Editing an antibody Fv against a bacteriocin immunity protein

The target is a bacteriocin immunity protein from Companilactobacillus sp., or possibly one domain of it: MNDNNQEINQLLDLLGQTYSDPQVQRNPSLKNLLQTVAADLEQSKDIELIINKYFKSLSLADSLSQSSTLNKLIVTLKNHSS

The starting antibody Fv is: VH: EVKLHQSGAELVNPGASVKISCKAPGYSFSGFATEWVKQRPGHGLEWIGEIIVASGLTNYNEKFKDKATFTADTSSNTAYMQLSSLTSDDSAVYYCAKFYGIYWGQGTTVTVSS VL: DIELTQSPSSMYASLGERVTITCKASQDIDILLNWFQQKPGKSPKTLIYHTDKLKDGVPSRFSGSGSGQDYSLIISSLEFEDMGIYYCLQNNDFPITFGGGTKLELK

Computed backbone of the complex, before any changes:
């Protein structure tokens, strides 16, 4: 198993955890966004593409939300670039 | 393209039950909802409800709450829908889907004999 | 339940024509509207999600627009492979609901 596939699966798991957060489940717009991000990541296998395409939308949602799992997702995406 | 795999066609008697499976590729989708959709010949589509395989969390369309029961097997990443007390109105193609239609199953035809 | 009313229910169009299909919701659905296509005997295929976002792999001749209660799917220049039935779907409120469909046929 190569490291890129393992990193993608770990990020997909974190996206799933964020999606399942009750605060997220009560927000249709955020639910839809997270499902879209996960599908695009799985299809593209390209984490940088996902960051370029969705990071601003996710960051805005994080700033408006009280979800600690969404914040963890944002931090994880930031740290990927370093 | 990722494909959801559904169990095969069913021919059943009125009053019986049927259980349809929907298997998603990989563990990565278990945290997201699996949608169930009914399509009757010459009719539109109806959302039956959804289940999150990883948690067992469900949401049902009120119209189907006494007809459909969702279960899941996390180890195989498989969602199930059981349809009970079958009548001719239940004859339809049933689809599973992820991400509000980004991935669809191939459909499972259920035919309730008269 | 939120009702989605599609117009027209069916139409004929020529290759190269611009086609517009509409979906009107019974209440504001906050741009949470997807468009998908279904060909006879085939599974549905999503084209547009979140009103105007093109699914990866879908030709750029497809676009979507709208807000509030009024949404449109546009095919800028019709191709032979675009024949089929088009549906809208909303996921702003449960139950998720679908439009009645628009059958698109070659003239």
């Amino acid at each position: 198993m190569n490291d890129n596939n393992q990193e993608i699966n770990q990020l997909l798991d974190l996206l799933g955890q964020t999606y399942s957060d009750p605060q997220v489940q009560r927000n249709p717009s955020l639910k839809n966004l997270l499902q879209t991000v996960a599908a695009d990541l799985e299809q593209s296998k390209d984490i940088e593409l996902i960051i370029n395409k969705y990071f601003k939308s996710l960051s805005l949602a994080d700033s408006l939300s009280q979800s600690s799992t969404l914040n963890k997702l944002i931090v994880t995406l930031k740290n990927h670039s370093s | 393209e990722v494909k959801l795999h559904q169990s095969g066609a069913e021919l059943v008697n009125p009053g019986a039950s049927v259980k349809i499976s929907c298997k998603a590729p990989g563990y990565s989708f278990s945290g997201f909802a699996t949608e169930w959709v009914k399509q009757r010949p010459g009719h539109g589509l109806e959302w039956i409800g959804e289940i999150i395989v990883a948690s067992g969390l469900t949401n049902y369309n009120e119209k189907f709450k006494d007809k459909a029961t969702f279960t899941a097997d996390t180890s195989s990443n498989t969602a199930y829908m059981q349809l009970s007390s079958l009548t001719s109105d239940d004859s339809a193609v049933y689809y599973c889907a992820k991400f509000y239609g980004i991935y669809w199953g191939q459909g499972t035809t259920v035919t309730v004999s008269s | 339940d939120i009702e989605l009313t599609q117009s027209p229910s069916s139409m004929y169009a020529s290759l190269g024509e611009r086609v517009t299909i509409t979906c009107k919701a019974s209440q504001d659905i906050d741009i949470l509207l997807n468009w998908f296509q279904q060909k006879p005997g085939k599974s549905p295929k999503t084209l547009i999600y979140h009103t105007d976002k093109l699914k990866d792999g879908v030709p750029s001749r497809f676009s979507g627009s709208g807000s509030g209660q009024d949404y449109s799917l546009i095919i800028s220049s019709l191709e032979f492979e675009d024949m089929g039935i088009y549906y809208c779907l909303q996921n702003n409120d449960f139950p998720i609901t679908f439009g009645g469909g628009t059958k698109l046929e070659l003239k």

The site is helical. It takes in target residues from N9 to Q25, including L12, G16 and Y19, and from K31 to Q43, where the small A38 and A39 lie beside the acidic D40 and E42, along with K53 and Y54. Antibody residues are marked VH or VL and numbered sequentially along each chain, not by an antibody scheme.

All structures and effects on binding here are computed, so they are plausible estimates rather than measurements. Each mutant is built on and compared with the reference, the best design so far, which at first is the starting Fv.

The first mutant is VL N91Y, in CDR-L3, where the asparagine only grazes target N32. The edit is predicted to boost binding and joins the reference. The tyrosine brushes target N32 and Q35, while VH I52 gains contact with target Q25. Such light contacts explain little, and the benefit may come indirectly from how the Fv sits.

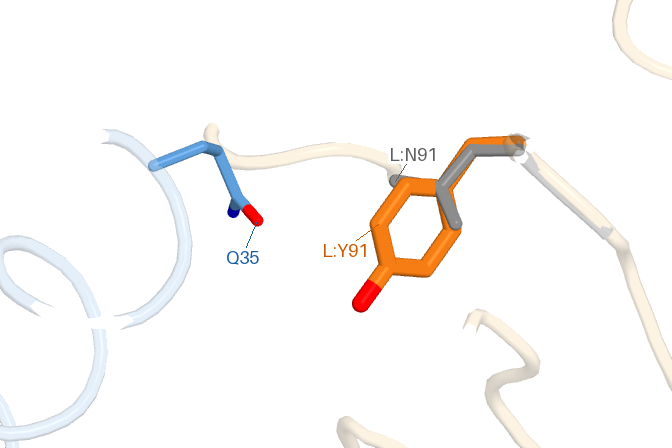
VL N91Y near target Q35, with the old binder laid onto the new pose, the old side chain in gray, the new one in orange and target residues in blue. Dashes in these pictures mark polar contacts in a single prediction; a bond that most other predictions lack is treated as absent in the text.

Next comes VL Y49N/D56S. Framework residue VL Y49 lies against target A39, D40 and Q43 and hydrogen-bonds to D40, while VL D56 in CDR-L2 has a backbone hydrogen bond with target Q43. The pair is predicted to diminish binding sharply and is dropped. VL N49 bonds only to target Q43, VL S56 hardly reaches it, and VH Y103 loses its bond to that glutamine. Losing the ring's broad contact is a likely cause, though neither edit is tested alone.

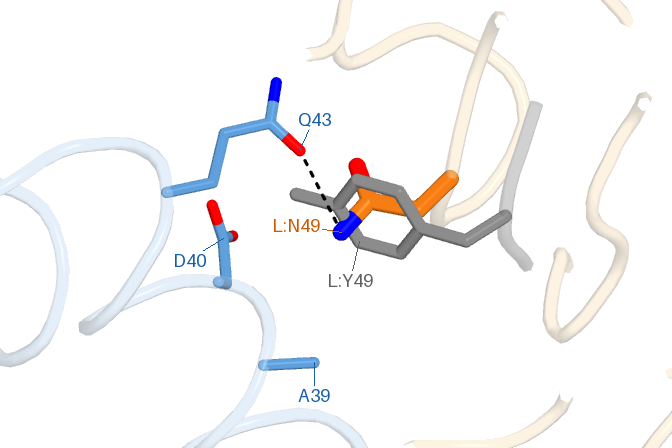
VL Y49N with target A39, D40 and Q43.

VH F99L changes a CDR-H3 phenylalanine that rests on target A38 and A39. Predicted binding diminishes, so the reference stands. The leucine meets target Q35 instead, leaving VH I102 to contact target A39. A flat ring probably covers the small alanines better than a shorter, branched side chain can.

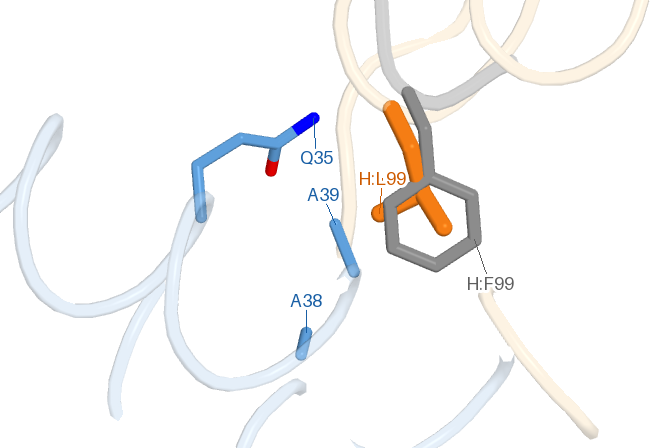
VH F99L with target Q35, A38 and A39.

VH S28H/F32Y alters CDR-H1. VH S28 skims target N9, L12 and D13, and VH F32 sits against target L15, G16, Y19 and A38. This mutant is predicted to boost binding, and both edits join VL N91Y in the reference. The histidine packs against the residues that serine only skimmed. The tyrosine keeps the ring's contacts, adds target L12, and hydrogen-bonds to the target backbone at L12 and G16. Fuller packing and a well-placed hydroxyl may each contribute.

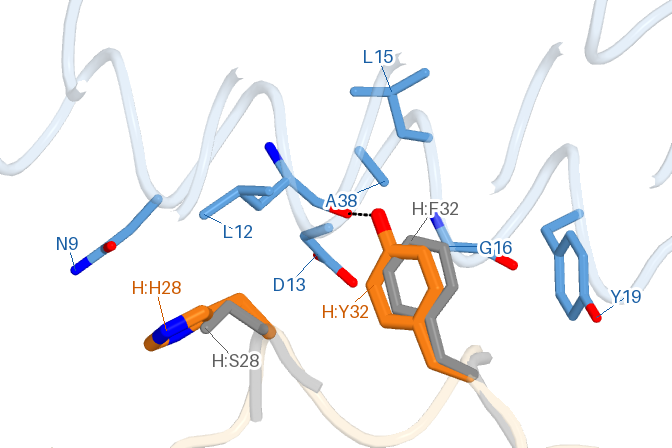
VH S28H/F32Y with target N9, L12, D13, L15, G16, Y19 and A38.

VH F99L is now made on this new reference, where the phenylalanine still covers target A38 and A39. It is predicted to diminish binding greatly and is not kept. This time the leucine lies against target E42, and VH Y32 loses its packing on target L12. Leucine leaves the alanines in both backgrounds, which suggests that this patch needs the ring.

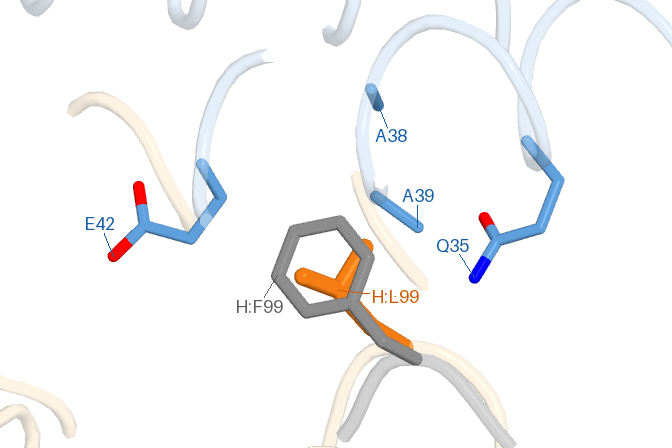
VH F99L with target Q35, A38, A39 and E42.

VL Y49L/K53T replaces the tyrosine over target A39, D40 and Q43, along with a CDR-L2 lysine that touches target D40 but lies near the like charge of target K53. Modelled binding diminishes steeply, and the reference is unchanged. VL T53 hydrogen-bonds to target K53 and VL H50 to target D40, but VL L49 retains only target Q43, and VH Y32 and VH Y100 lose contacts with target Y19. Relieving the repulsion apparently cannot make up for the original side chains.

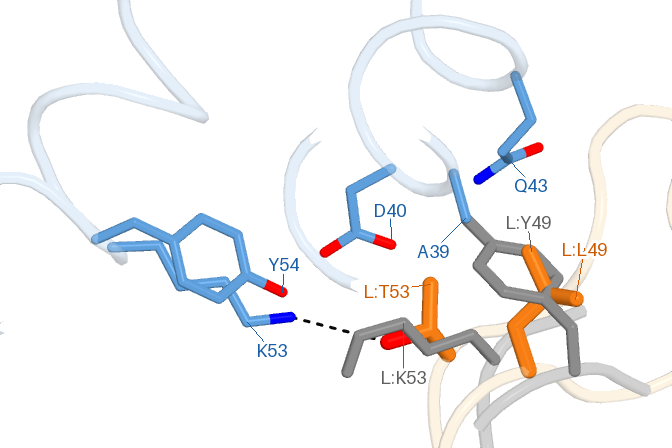
VL Y49L/K53T with target A39, D40, Q43, K53 and Y54.

In VH S55N/VL Y91Q, the CDR-H2 serine lightly touches target S20, as the tyrosine does target N32 and Q35. Predicted binding is essentially unchanged, and neither edit is adopted. VH N55 bonds to the backbone of target S20 and VL Q91 keeps the same faint contacts, while CDR-H1 loses some packing. Gains and losses may cancel, or VL position 91 may not need a ring.

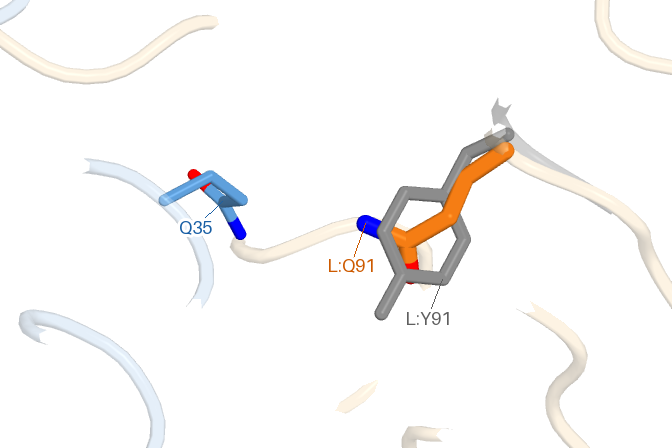
VL Y91Q with target Q35.

VH I102L edits a CDR-H3 residue just within reach of target A39 and Q43. Binding is predicted to hold steady, so isoleucine stays. Leucine packs more closely on both, and VL K53 forms a salt bridge with target D40, but VL Y49 loses packing on that aspartate and VH I52 on target Q25. It looks like an even trade.

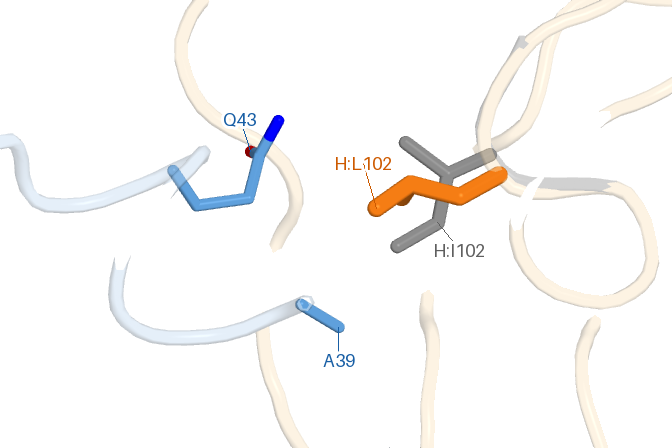
VH I102L with target A39 and Q43.

VH N59Y replaces a CDR-H2 asparagine that grazes target Q25. The prediction shows little change, and the edit is left out. The tyrosine finds no lasting contact with the target, so its extra bulk presumably goes unused.

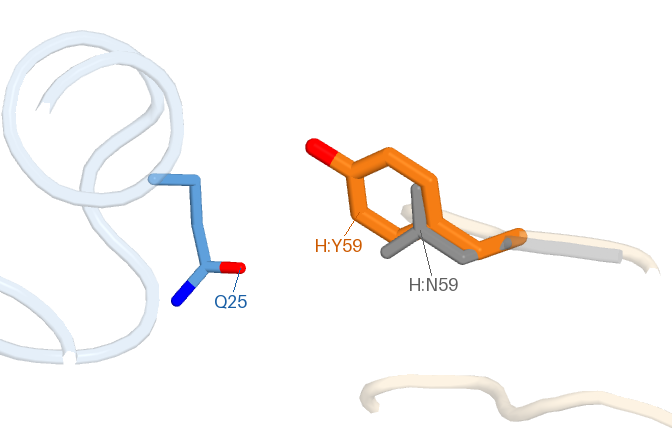
VH N59Y with target Q25.

VH Y32F/F99L removes the hydroxyl from the tyrosine bonded to the target backbone at L12 and G16, and replaces the ring on target A38 and A39. Together the edits are predicted to diminish binding strongly, and both are discarded. VH F32 keeps most of the packing but no backbone bonds. VH L99 moves to target E42 and makes a backbone hydrogen bond with target Q35. Since VH F99L alone is already very costly, the hydroxyl's share is unclear.

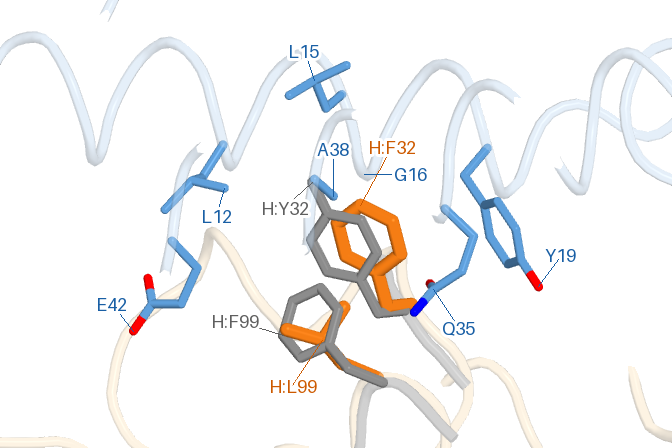
VH Y32F/F99L with target L12, L15, G16, Y19, Q35, A38 and E42.

VH G31Y/F99L pairs the same edit over target A38 and A39 with one at a CDR-H1 glycine that skims target G16, Y19 and S20. Expected binding is greatly diminished, and the reference holds. VH Y31 settles on target G16 and Q17, but VH L99 again leaves the alanines, and VH H28, F29 and Y32 each lose packing. The added ring does not rescue the leucine and may unsettle its own loop.

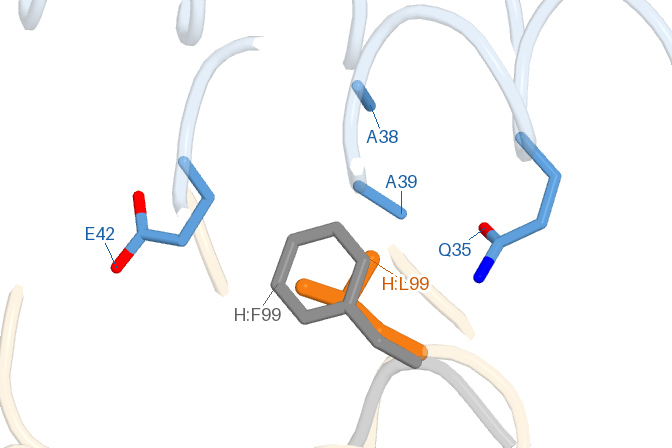
VH F99L with target Q35, A38, A39 and E42.

VH Y32F/VL I96N changes the tyrosine bonded to target L12 and G16, plus a CDR-L3 isoleucine with no stable target contact. The mutant is predicted to diminish binding and is set aside. VH F32 lacks the backbone bonds and the contact with target L12, and VL N96 remains off the target. This points to the hydroxyl, although the VL edit could also disturb packing within the Fv.

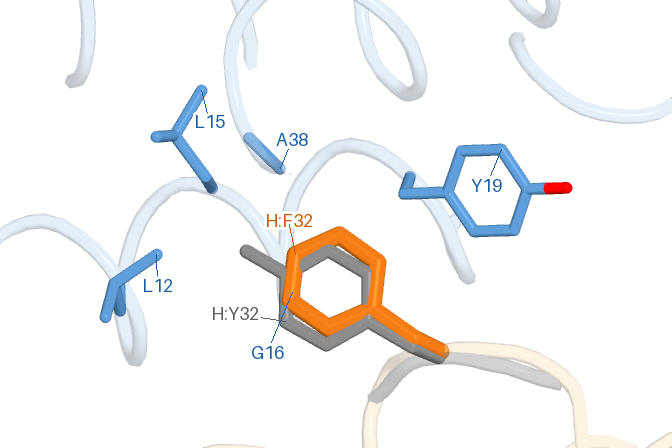
VH Y32F with target L12, L15, G16, Y19 and A38.

In VH Y100R/VL N92S, the CDR-H3 tyrosine hydrogen-bonds to target Y19 and leans on target Q35, while the asparagine brushes target N32. Computed binding diminishes markedly, so neither edit is kept. Arginine preserves the tyrosine's contacts, and VL S92 gains a backbone hydrogen bond with target N32. However, the new positive charge sits near target K31, and that repulsion, along with lost CDR-H1 packing, may account for the result.

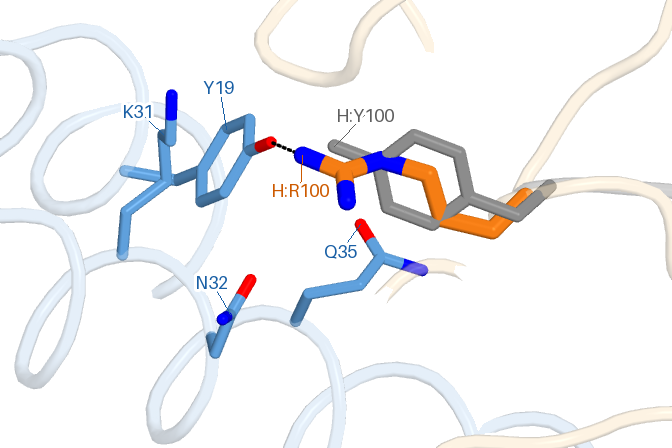
VH Y100R with target Y19, K31, N32 and Q35.

VH Y100G strips away the side chain that meets target Y19 and Q35. This is predicted to diminish binding, and tyrosine stays. Glycine loses the hydrogen bond and scarcely reaches target Q35, which probably explains the cost. The penalty is smaller than for the arginine-containing pair, hinting that a misplaced charge can cost more than a gap.

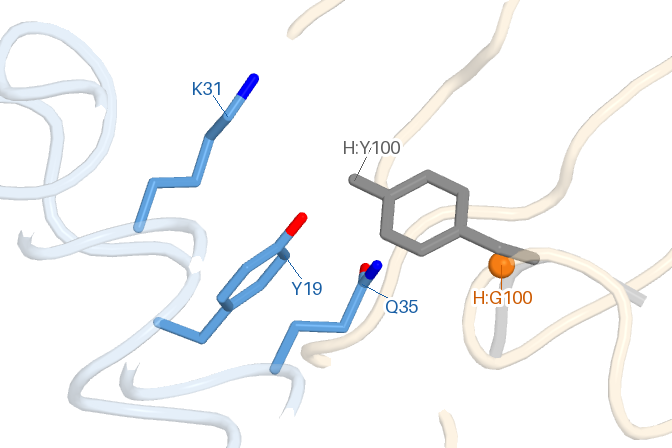
VH Y100G with target Y19, K31 and Q35.

VH F29K/VL K53D replaces a phenylalanine lying on target E42 and reverses the charge of the lysine near target D40 and K53. The pair is predicted to diminish binding severely and is dropped. VL D53 forms a salt bridge with target K53 but now faces the like charge of target D40. VH K29 makes no lasting contact, and neighbouring VH H28 loses its packing on target N9, L12 and D13. The mutant seems to swap one repulsion for another while loosening CDR-H1.

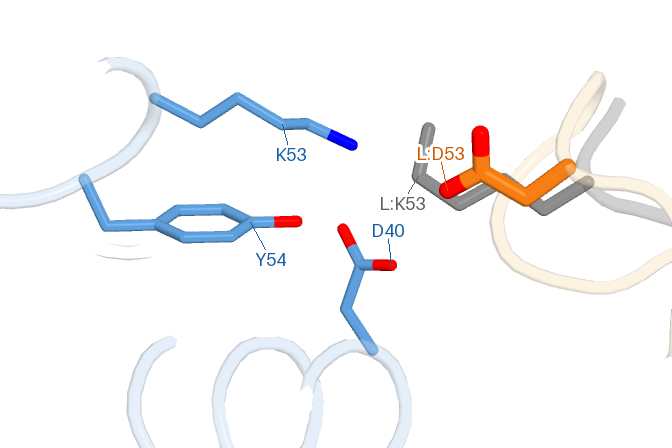
VL K53D with target D40, K53 and Y54.

VH Y103R edits a CDR-H3 tyrosine that hydrogen-bonds to target E42 and Q43 and rests against E42. Predicted binding is sharply diminished, and the reference stays. Arginine makes a salt bridge with target E42 but gives up the packing there and the bond to target Q43. An exposed charge pair, competing with water, probably cannot replace the tyrosine's fit.

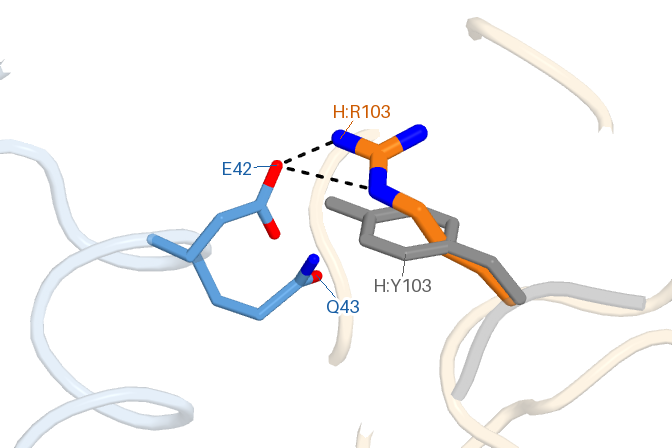
VH Y103R with target E42 and Q43.

The best design carries VH S28H/F32Y and VL N91Y, and is predicted to bind far better than the starting Fv, with a confidently modelled interface: VH: EVKLHQSGAELVNPGASVKISCKAPGYHFSGYATEWVKQRPGHGLEWIGEIIVASGLTNYNEKFKDKATFTADTSSNTAYMQLSSLTSDDSAVYYCAKFYGIYWGQGTTVTVSS VL: DIELTQSPSSMYASLGERVTITCKASQDIDILLNWFQQKPGKSPKTLIYHTDKLKDGVPSRFSGSGSGQDYSLIISSLEFEDMGIYYCLQYNDFPITFGGGTKLELK

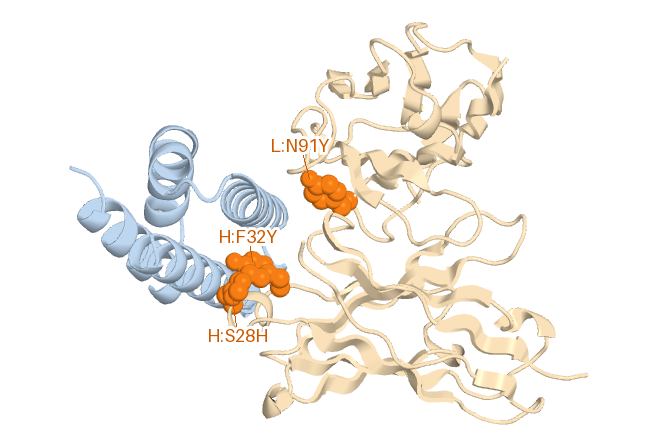
The whole complex, with the target in pale blue, the Fv in pale orange and the side chains that differ from the start as orange spheres.

Against this target, the predictions favor aromatic side chains that cover the helices and, where possible, add a hydrogen bond. In CDR-H1 they favor the pairing of VH H28 over target N9, L12 and D13 with VH Y32, which reaches the target backbone. In CDR-H3 they favor phenylalanine at VH 99 over target A38 and A39, tyrosine at VH 100 for target Y19 and Q35, and tyrosine at VH 103 for target E42 and Q43. VL Y49 and VH F29 also appear worth keeping, though each is changed only alongside another edit. At VL 91, tyrosine is preferred to asparagine despite little direct contact.

The predictions disfavor trading the well-packed rings for smaller or charged side chains, even when a salt bridge results. Charge calls for particular care near target K31 and between target D40 and K53, where either sign meets a like neighbour. The edits tried at VH 55, 59 and 102 bring no clear predicted gain, and a new contact is best weighed against what the rest of the interface gives up.